Mutating a nanobody against the bacteriophage T5 Orf172 DNA-binding domain-containing protein

Target sequence: MSNIVYVLTNPSIPDIVKIGMTTDLTTRMRSLYNSSVPVPFECYFACTVEDMSFVERQLHDGFDDFRVNPKREFFRVDPERVVSILKMVIQLKKRVKILSIRMVK

Starting nanobody, numbered sequentially along the chain: EVQLQASGGGFVQPGGSLRLSCAASGSLSDIFVVGWFRQAPGKEREFVSAITWDDDPRSYYADSVKGRFTISRDNSKNTVYLQMNSLRAEDTATYYCAPIIGGDNDGEYDYWGQGTQVTVSS

Structure prediction before any mutation:
Amino acid sequence: MSNIVYVLTNPSIPDIVKIGMTTDLTTRMRSLYNSSVPVPFECYFACTVEDMSFVERQLHDGFDDFRVNPKREFFRVDPERVVSILKMVIQLKKRVKILSIRMVK
Amino acid sequence: EVQLQASGGGFVQPGGSLRLSCAASGSLSDIFVVGWFRQAPGKEREFVSAITWDDDPRSYYADSVKGRFTISRDNSKNTVYLQMNSLRAEDTATYYCAPIIGGDNDGEYDYWGQGTQVTVSS
């Protein structure tokens, strides 16, 4: 199945992003919406990588100083900085197809 | 687990002011963003304001309340406040405080808890 790393934003708190992973982005976005958040999360960027657990861990470790709470996967960082790192990861592999950015369903 | 309890609602005339309180208890280390939400009869629940629970807190506001509402936090009392000024009839709603991203799960809310009623009427 797909190995997807994603960056989510929320219009209510626009300078905080979620960095996560999933094998099914559509189901994951629906689950986050159904947790009673009145303003749903939006997918800012998502891509397929070879090993999502590794990539996610490296992003979480690299942005750890910007983490809002040590028990959560939310970071006070410009989402474009996270995307730039993901694009570099994709480019270095050269074998990984770049996914289109998908809208939240 | 963390518990958030909203209070301080009441009846006020247009142009008046109220201050809502959201008291936090339990596992306070799990709190990172506390939000105020409101729901009027027949309407969807909507975002009002939020504040981060860190050493350099940031505040966020819905466009409809900017300049009239102020969110703040008192760490010594583990309480978030929503100061509501220049109240209008359209602010009438049940107000809730909740973690905006939820508990220990991947951004999910734990629960909405009980709200506090704010009624703005002549």

Every structure and every shift in binding described here came from computation, not measurement.

1. The first design combined D30→S in the nanobody's CDR1 with D104→L in CDR3. D30 had a salt bridge with target K71 and a backbone hydrogen bond to target R72, which D104 only grazed. Compared with the parent, here the starting nanobody, the pair was predicted to roughly preserve affinity, and it was not kept. S30 lost both polar contacts, while L104 settled against target K18, L32, F41 and F74. A hydrophobic gain in one loop may have offset a polar loss in the other.

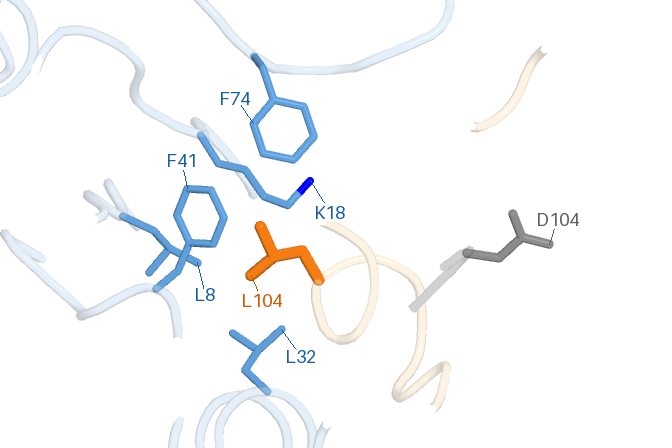
D104→L, with the old binder laid onto the new pose, showing the old side chain in gray, the new one in orange, and target L8, K18, L32, F41 and F74 in blue. Each close-up shows one of several predicted models, with close polar atoms joined by dashes; the discussion ignores those that don't recur across predictions.

2. Next came V33→W in CDR1 with D104→Y and Y109→L in CDR3. V33 had brushed target I13 and I16, D104 had grazed target R72, and Y109 had rested on target S35, S36 and V37. The mutations seemed to leave predicted affinity lower, so the parent stayed. The variant could not be placed reliably on the target, leaving no contacts to explain the loss.

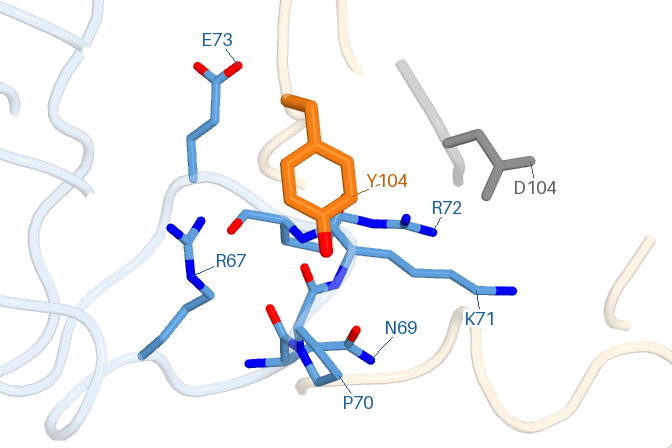
D104→Y, with the variant laid onto the earlier pose, beside target R67, N69, P70, K71, R72 and E73.

3. This design tried V33→Q with D56→T in CDR2. Both old residues made only glancing contact, V33 with target I13 and I16 and D56 with target R76. Modelled binding dropped, and neither mutation was kept. No dependable pose emerged, although a polar amide might be a poor neighbor for two isoleucines.

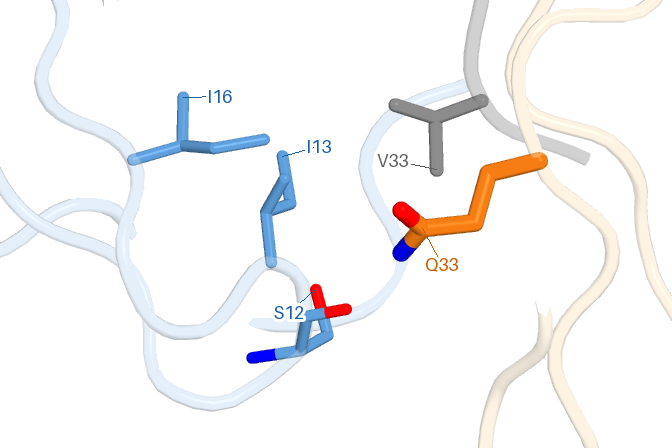
V33→Q with target S12, I13 and I16.

4. The mutations here were D54→N in CDR2 and I101→G in CDR3. D54 had formed a salt bridge with target R76, and I101 had leaned on target F41 and F74. The predicted effect was a tighter hold, and this design became the parent. N54 only skimmed target V68 and R76, while G101 made a backbone hydrogen bond to target R72. Glycine's small size and flexibility may have let the main chain approach the target, but neither mutation was tested alone.

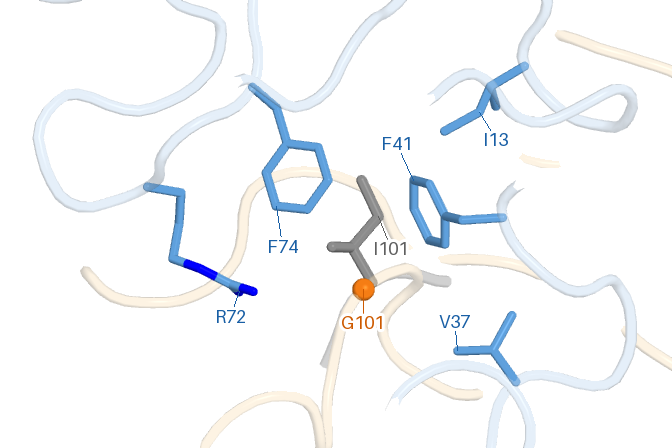
I101→G with target I13, V37, F41, R72 and F74.

5. D30→F was paired with D110→N in CDR3. In this parent, D30 had only its backbone hydrogen bond to target R72, and D110 had no lasting contact. Calculations indicated that the pair favored complex formation, and both were carried forward. F30 kept the backbone bond and lay against target K71 and R72, while N110 still lacked a steady partner. Lysine and arginine have long hydrocarbon stems that an aromatic ring can cover, which may explain the gain, though removing the charge at 110 could also have mattered.

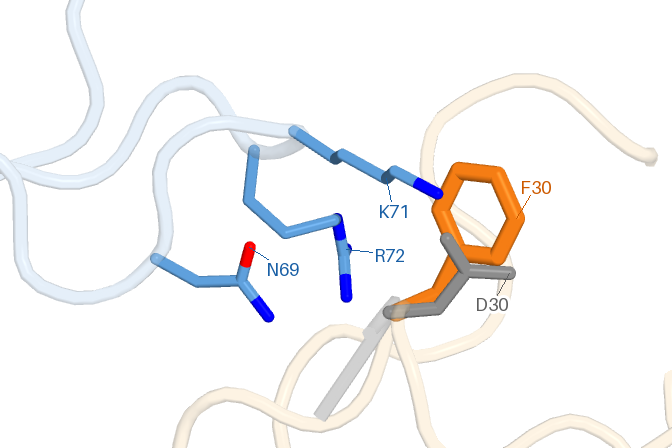
D30→F with target N69, K71 and R72.

6. Two CDR1 mutations followed, S29→L and V33→W. S29 had a backbone hydrogen bond to target N69 and both touched and hydrogen-bonded to target K71. V33 now sat against target I13. Predicted binding strength seemed far lower than for the parent, and the design was discarded. Its pose was uncertain, but leucine lacks serine's hydrogen-bonding hydroxyl, and tryptophan may have been too large for the space around position 33.

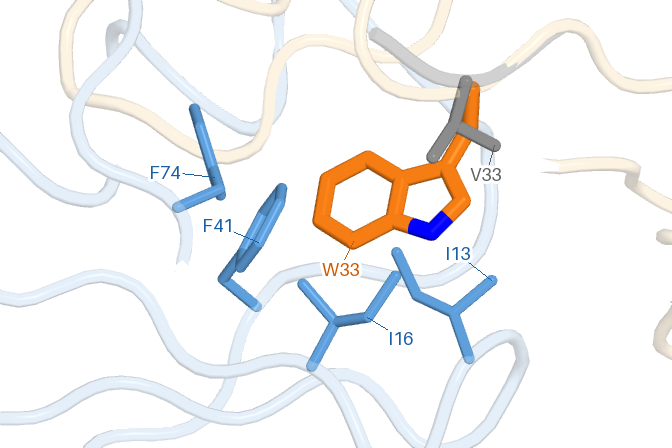
V33→W, with the variant laid onto the earlier pose, near target I13, I16, F41 and F74.

7. This design joined F32→Y in CDR1 to D104→A. F32 had nestled against target V68, R72 and F74, and D104 had a backbone hydrogen bond to target R28. The mutations were predicted to keep affinity near that of the parent, which was retained. Y32 met the same residues, so its hydroxyl apparently added little. A104 had no steady contact and binder S29 lost its hydrogen bond to target K71, but binder D106 gained a salt bridge with target R28, perhaps in compensation.

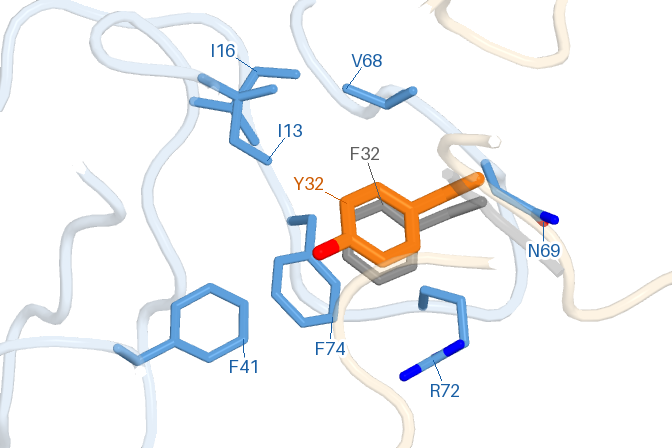
F32→Y with target I13, I16, F41, V68, N69, R72 and F74.

8. G101→R and G102→T replaced adjacent glycines in CDR3. G101 had its backbone hydrogen bond to target R72, which G102 just reached. The pair appeared to leave computed affinity far lower and was dropped. No trustworthy pose was found. Added side chains may have restricted the loop's shape, and the new arginine could have been repelled by target R72.

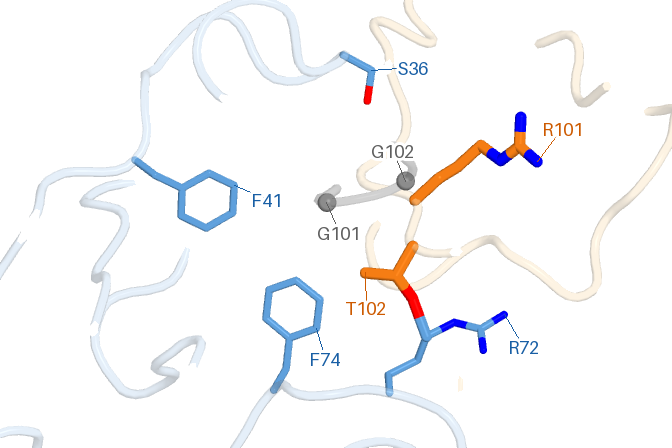
G101→R and G102→T with target S36, F41, R72 and F74.

9. S29→G was tried with A50→F in CDR2. S29 had hydrogen bonds to target N69 and K71, and A50 lightly touched target I13. Binding fell sharply in the model, and the parent stood. With no reliable placement, the cause remained open: glycine may have loosened CDR1, or phenylalanine may have crowded target I13.

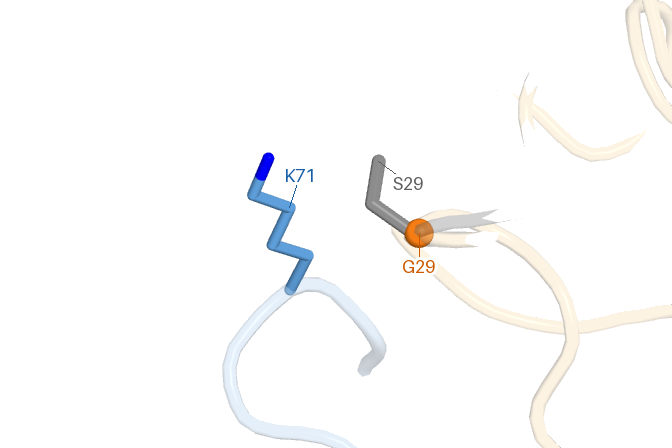
S29→G, with the variant laid onto the earlier pose, beside target K71.

10. The next mutations were F30→Y, G101→R and, also in CDR3, N105→L. F30 had covered target K71 and R72, both F30 and G101 had backbone bonds to that arginine, and N105 had grazed target R28. The predicted hold on the target was much looser, so none was kept. The complex could not be modelled with confidence. Both designs containing R101 fared very poorly, which cast suspicion on it without isolating its effect.

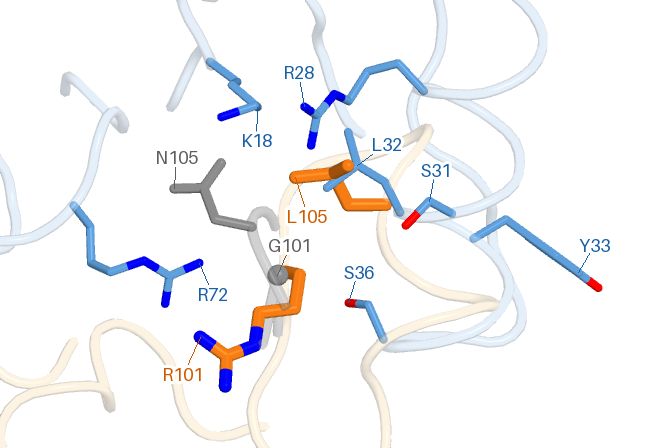
N105→L and G101→R, with the variant laid onto the earlier pose, near target K18, R28, S31, L32, Y33, S36 and R72.

11. R58→W in CDR2 came with I100→L in CDR3. R58 had lain against target R76 despite their like charges, and I100 against target F41. Calculations indicated that the pair strongly disfavored complex formation, and it was set aside. No credible pose was available to show why. Removing an apparent charge conflict was not enough, perhaps because tryptophan's bulk or leucine's different branching spoiled the fit.

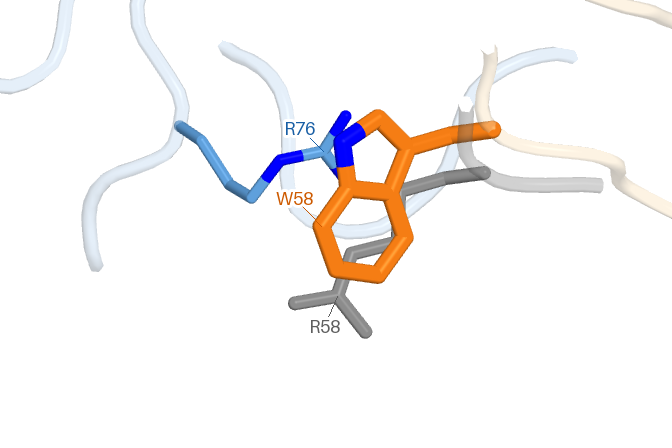
R58→W with target R76.

12. G101→F, D104→G and N105→G all altered CDR3. G101 and D104 had backbone hydrogen bonds to target R72 and R28, respectively, and N105 had brushed the latter. Modelled binding strength seemed lower than for the parent, which remained in place. F101 kept the backbone bond and reached target N10, I13, F41 and F74, but binder I100 lost its contact with target F41. G104 only skimmed target R72, and G105 had no steady partner. The ring may have displaced its neighbor, while the new glycines may have made the loop costlier to order.

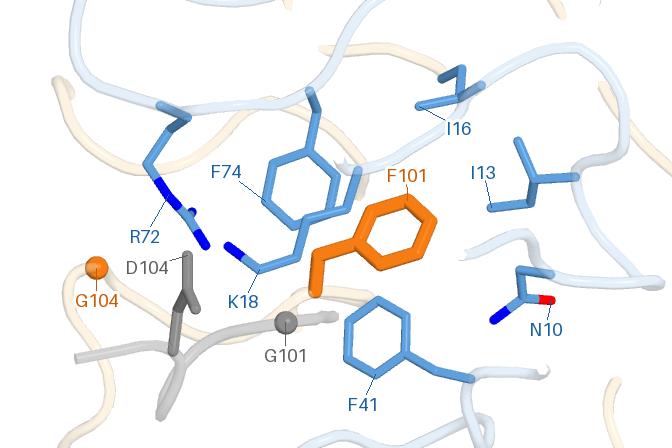
G101→F and D104→G with target N10, I13, I16, K18, F41, R72 and F74.

13. This design combined S29→D, F32→V and Y109→R. S29 had bonded to target N69 and K71, F32 had contacted target V68, R72 and F74, and Y109 by now scarcely reached target N34. Compared with the parent, the trio was predicted to enhance affinity, and it was carried forward. D29 kept the backbone bond and formed a salt bridge with target K71, V32 retained the ring's partners, and R109 had no steady contact. Elsewhere, binder N54 and W112 gained hydrogen bonds to the backbones of target V68 and S36, respectively, with W112 also resting on that serine. Charge pairing and a smaller residue at 32 may together have seated the nanobody better.

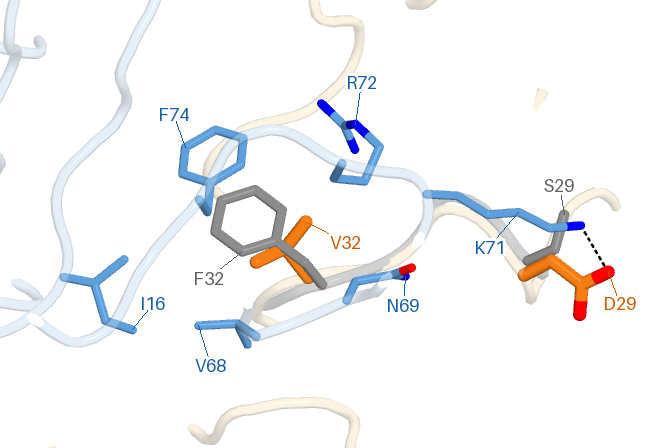
F32→V and S29→D with target I16, V68, N69, K71, R72 and F74.

14. D29→S, V32→F and N110→D restored three starting residues. D29 had paired with target K71, V32 had touched target V68, R72 and F74, and N110 had grazed target S36 and V37. The reversions seemed to leave predicted affinity lower and were not adopted. S29 lacked the salt bridge, F32 kept the same partners, and D110 had no lasting contact. Binder N54 lost its bond to target V68, and W112 its packing against target S36. Because R109 was still present, it was probably not sufficient for the previous gain.

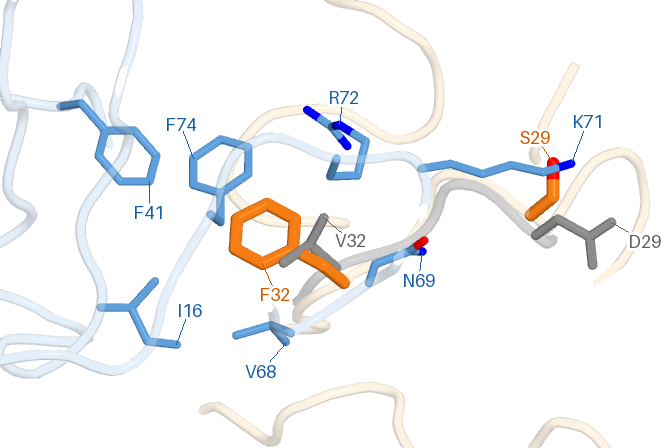
V32→F and D29→S with target I16, F41, V68, N69, K71, R72 and F74.

15. V33→Y was tried with D104→K. V33 had rested on target I13, while D104 now had a salt bridge with target K18 as well as its backbone bond to target R28. Modelled binding dropped, leaving the parent unchanged. Y33 still met target I13 and binder G103 gained a backbone bond to target R72, but K104 found no steady partner. Lysine was plausibly unwelcome beside two basic residues, although tyrosine's bulk may have contributed.

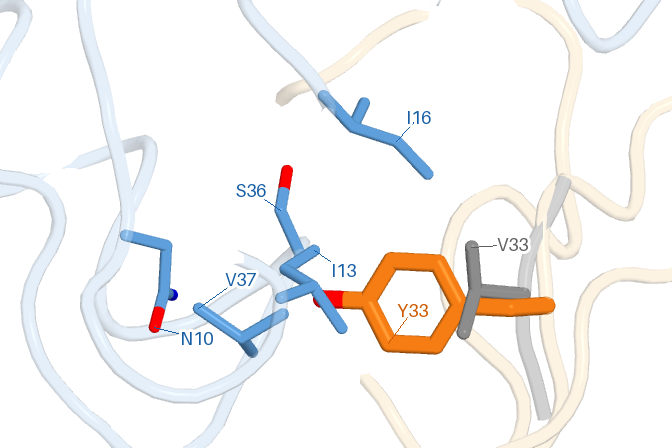
V33→Y with target N10, I13, I16, S36 and V37.

16. D29→Y and, in CDR3, E108→Y each exchanged an acid for an aromatic residue. D29 had a salt bridge with target K71, and E108 one with target R72. The computed effect was a looser hold, and the pair was discarded. Y29 kept the backbone bond to target N69 and lay against K71, while Y108 only brushed target R72. Both salt bridges were gone, as were binder W112's contacts with target S36, suggesting that rings could not replace charge pairing at these positions.

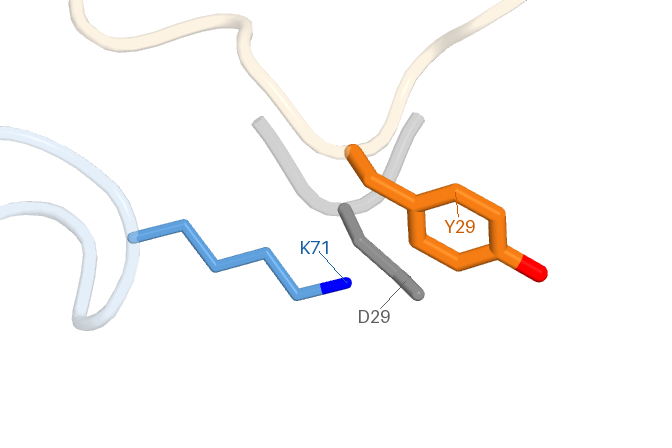
D29→Y with target K71.

17. T52→S in CDR2 was combined with D104→G. T52 had leaned on target V68, and D104 had engaged target K18 and R28. Calculations indicated that the pair was about neutral toward complex formation, so the parent was kept. G104 only grazed target R72. Binder S52 and Y60 gained hydrogen bonds to target R76 as binder D56 lost its salt bridge and backbone bond there, and binder N54 traded its bond to target V68 for packing. These exchanges may have roughly cancelled.

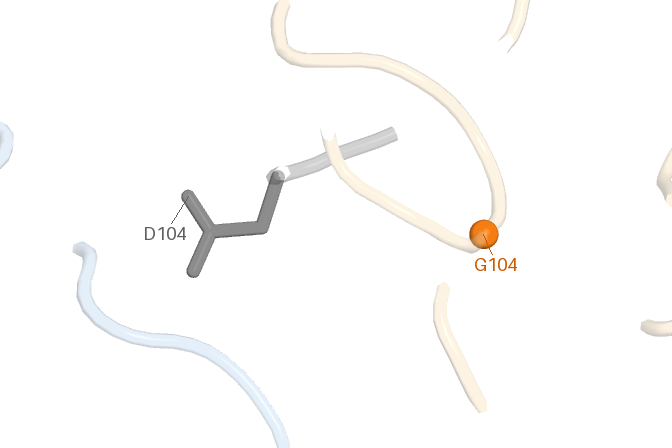
D104→G, with the old binder laid onto the new pose and no target residue close enough to be drawn.

The best design overall was design 13, which carried S29→D, D30→F, F32→V, D54→N, I101→G, Y109→R and D110→N. It was predicted to bind far better than the starting nanobody, with moderate confidence in its modelled interface.

Final sequence: EVQLQASGGGFVQPGGSLRLSCAASGSLDFIVVVGWFRQAPGKEREFVSAITWNDDPRSYYADSVKGRFTISRDNSKNTVYLQMNSLRAEDTATYYCAPIGGGDNDGERNYWGQGTQVTVSS

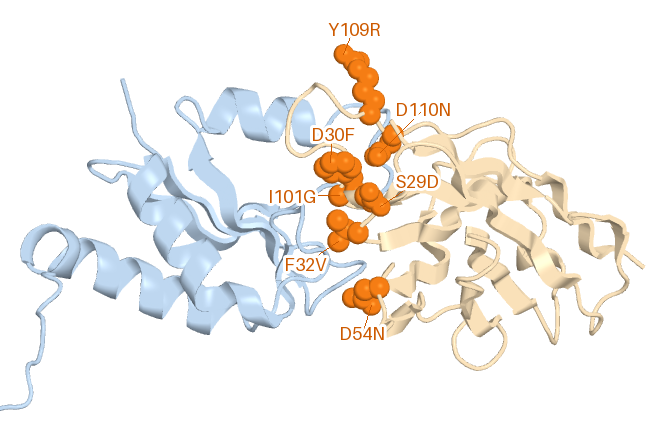
The whole final complex, with the target in pale blue, the binder in pale orange and the side chains that differ from the start as orange spheres.

The predictions favored a binder that met the target's basic K71 and R72 loop with acids, packing and backbone hydrogen bonds. On the nanobody, this meant aspartate at 29 and glutamate at 108 for salt bridges, phenylalanine at 30 along the basic side chains, a compact valine at 32 against target V68 and F74, and glycines at 101 and 102 bonding to target R72. Around these, binder N54 bonded to target V68, binder D56 and R58 paired with target R76 and D15, and hydrophobic V33 and I100 covered target I13 and F41. The framework aromatics F37, F47, Y60 and W112 lay on the target loops around P14 and P38.

The predictions disfavored designs with larger or polar residues at binder position 33, bulky residues at 101, lysine at 104, or no acid at either 29 or 108, as well as the paired replacement of R58 and I100. Position 104 was otherwise fairly forgiving, accepting leucine, alanine or glycine in designs with little predicted change. Since every design altered several residues at once, these preferences are better supported as combinations than as single mutations.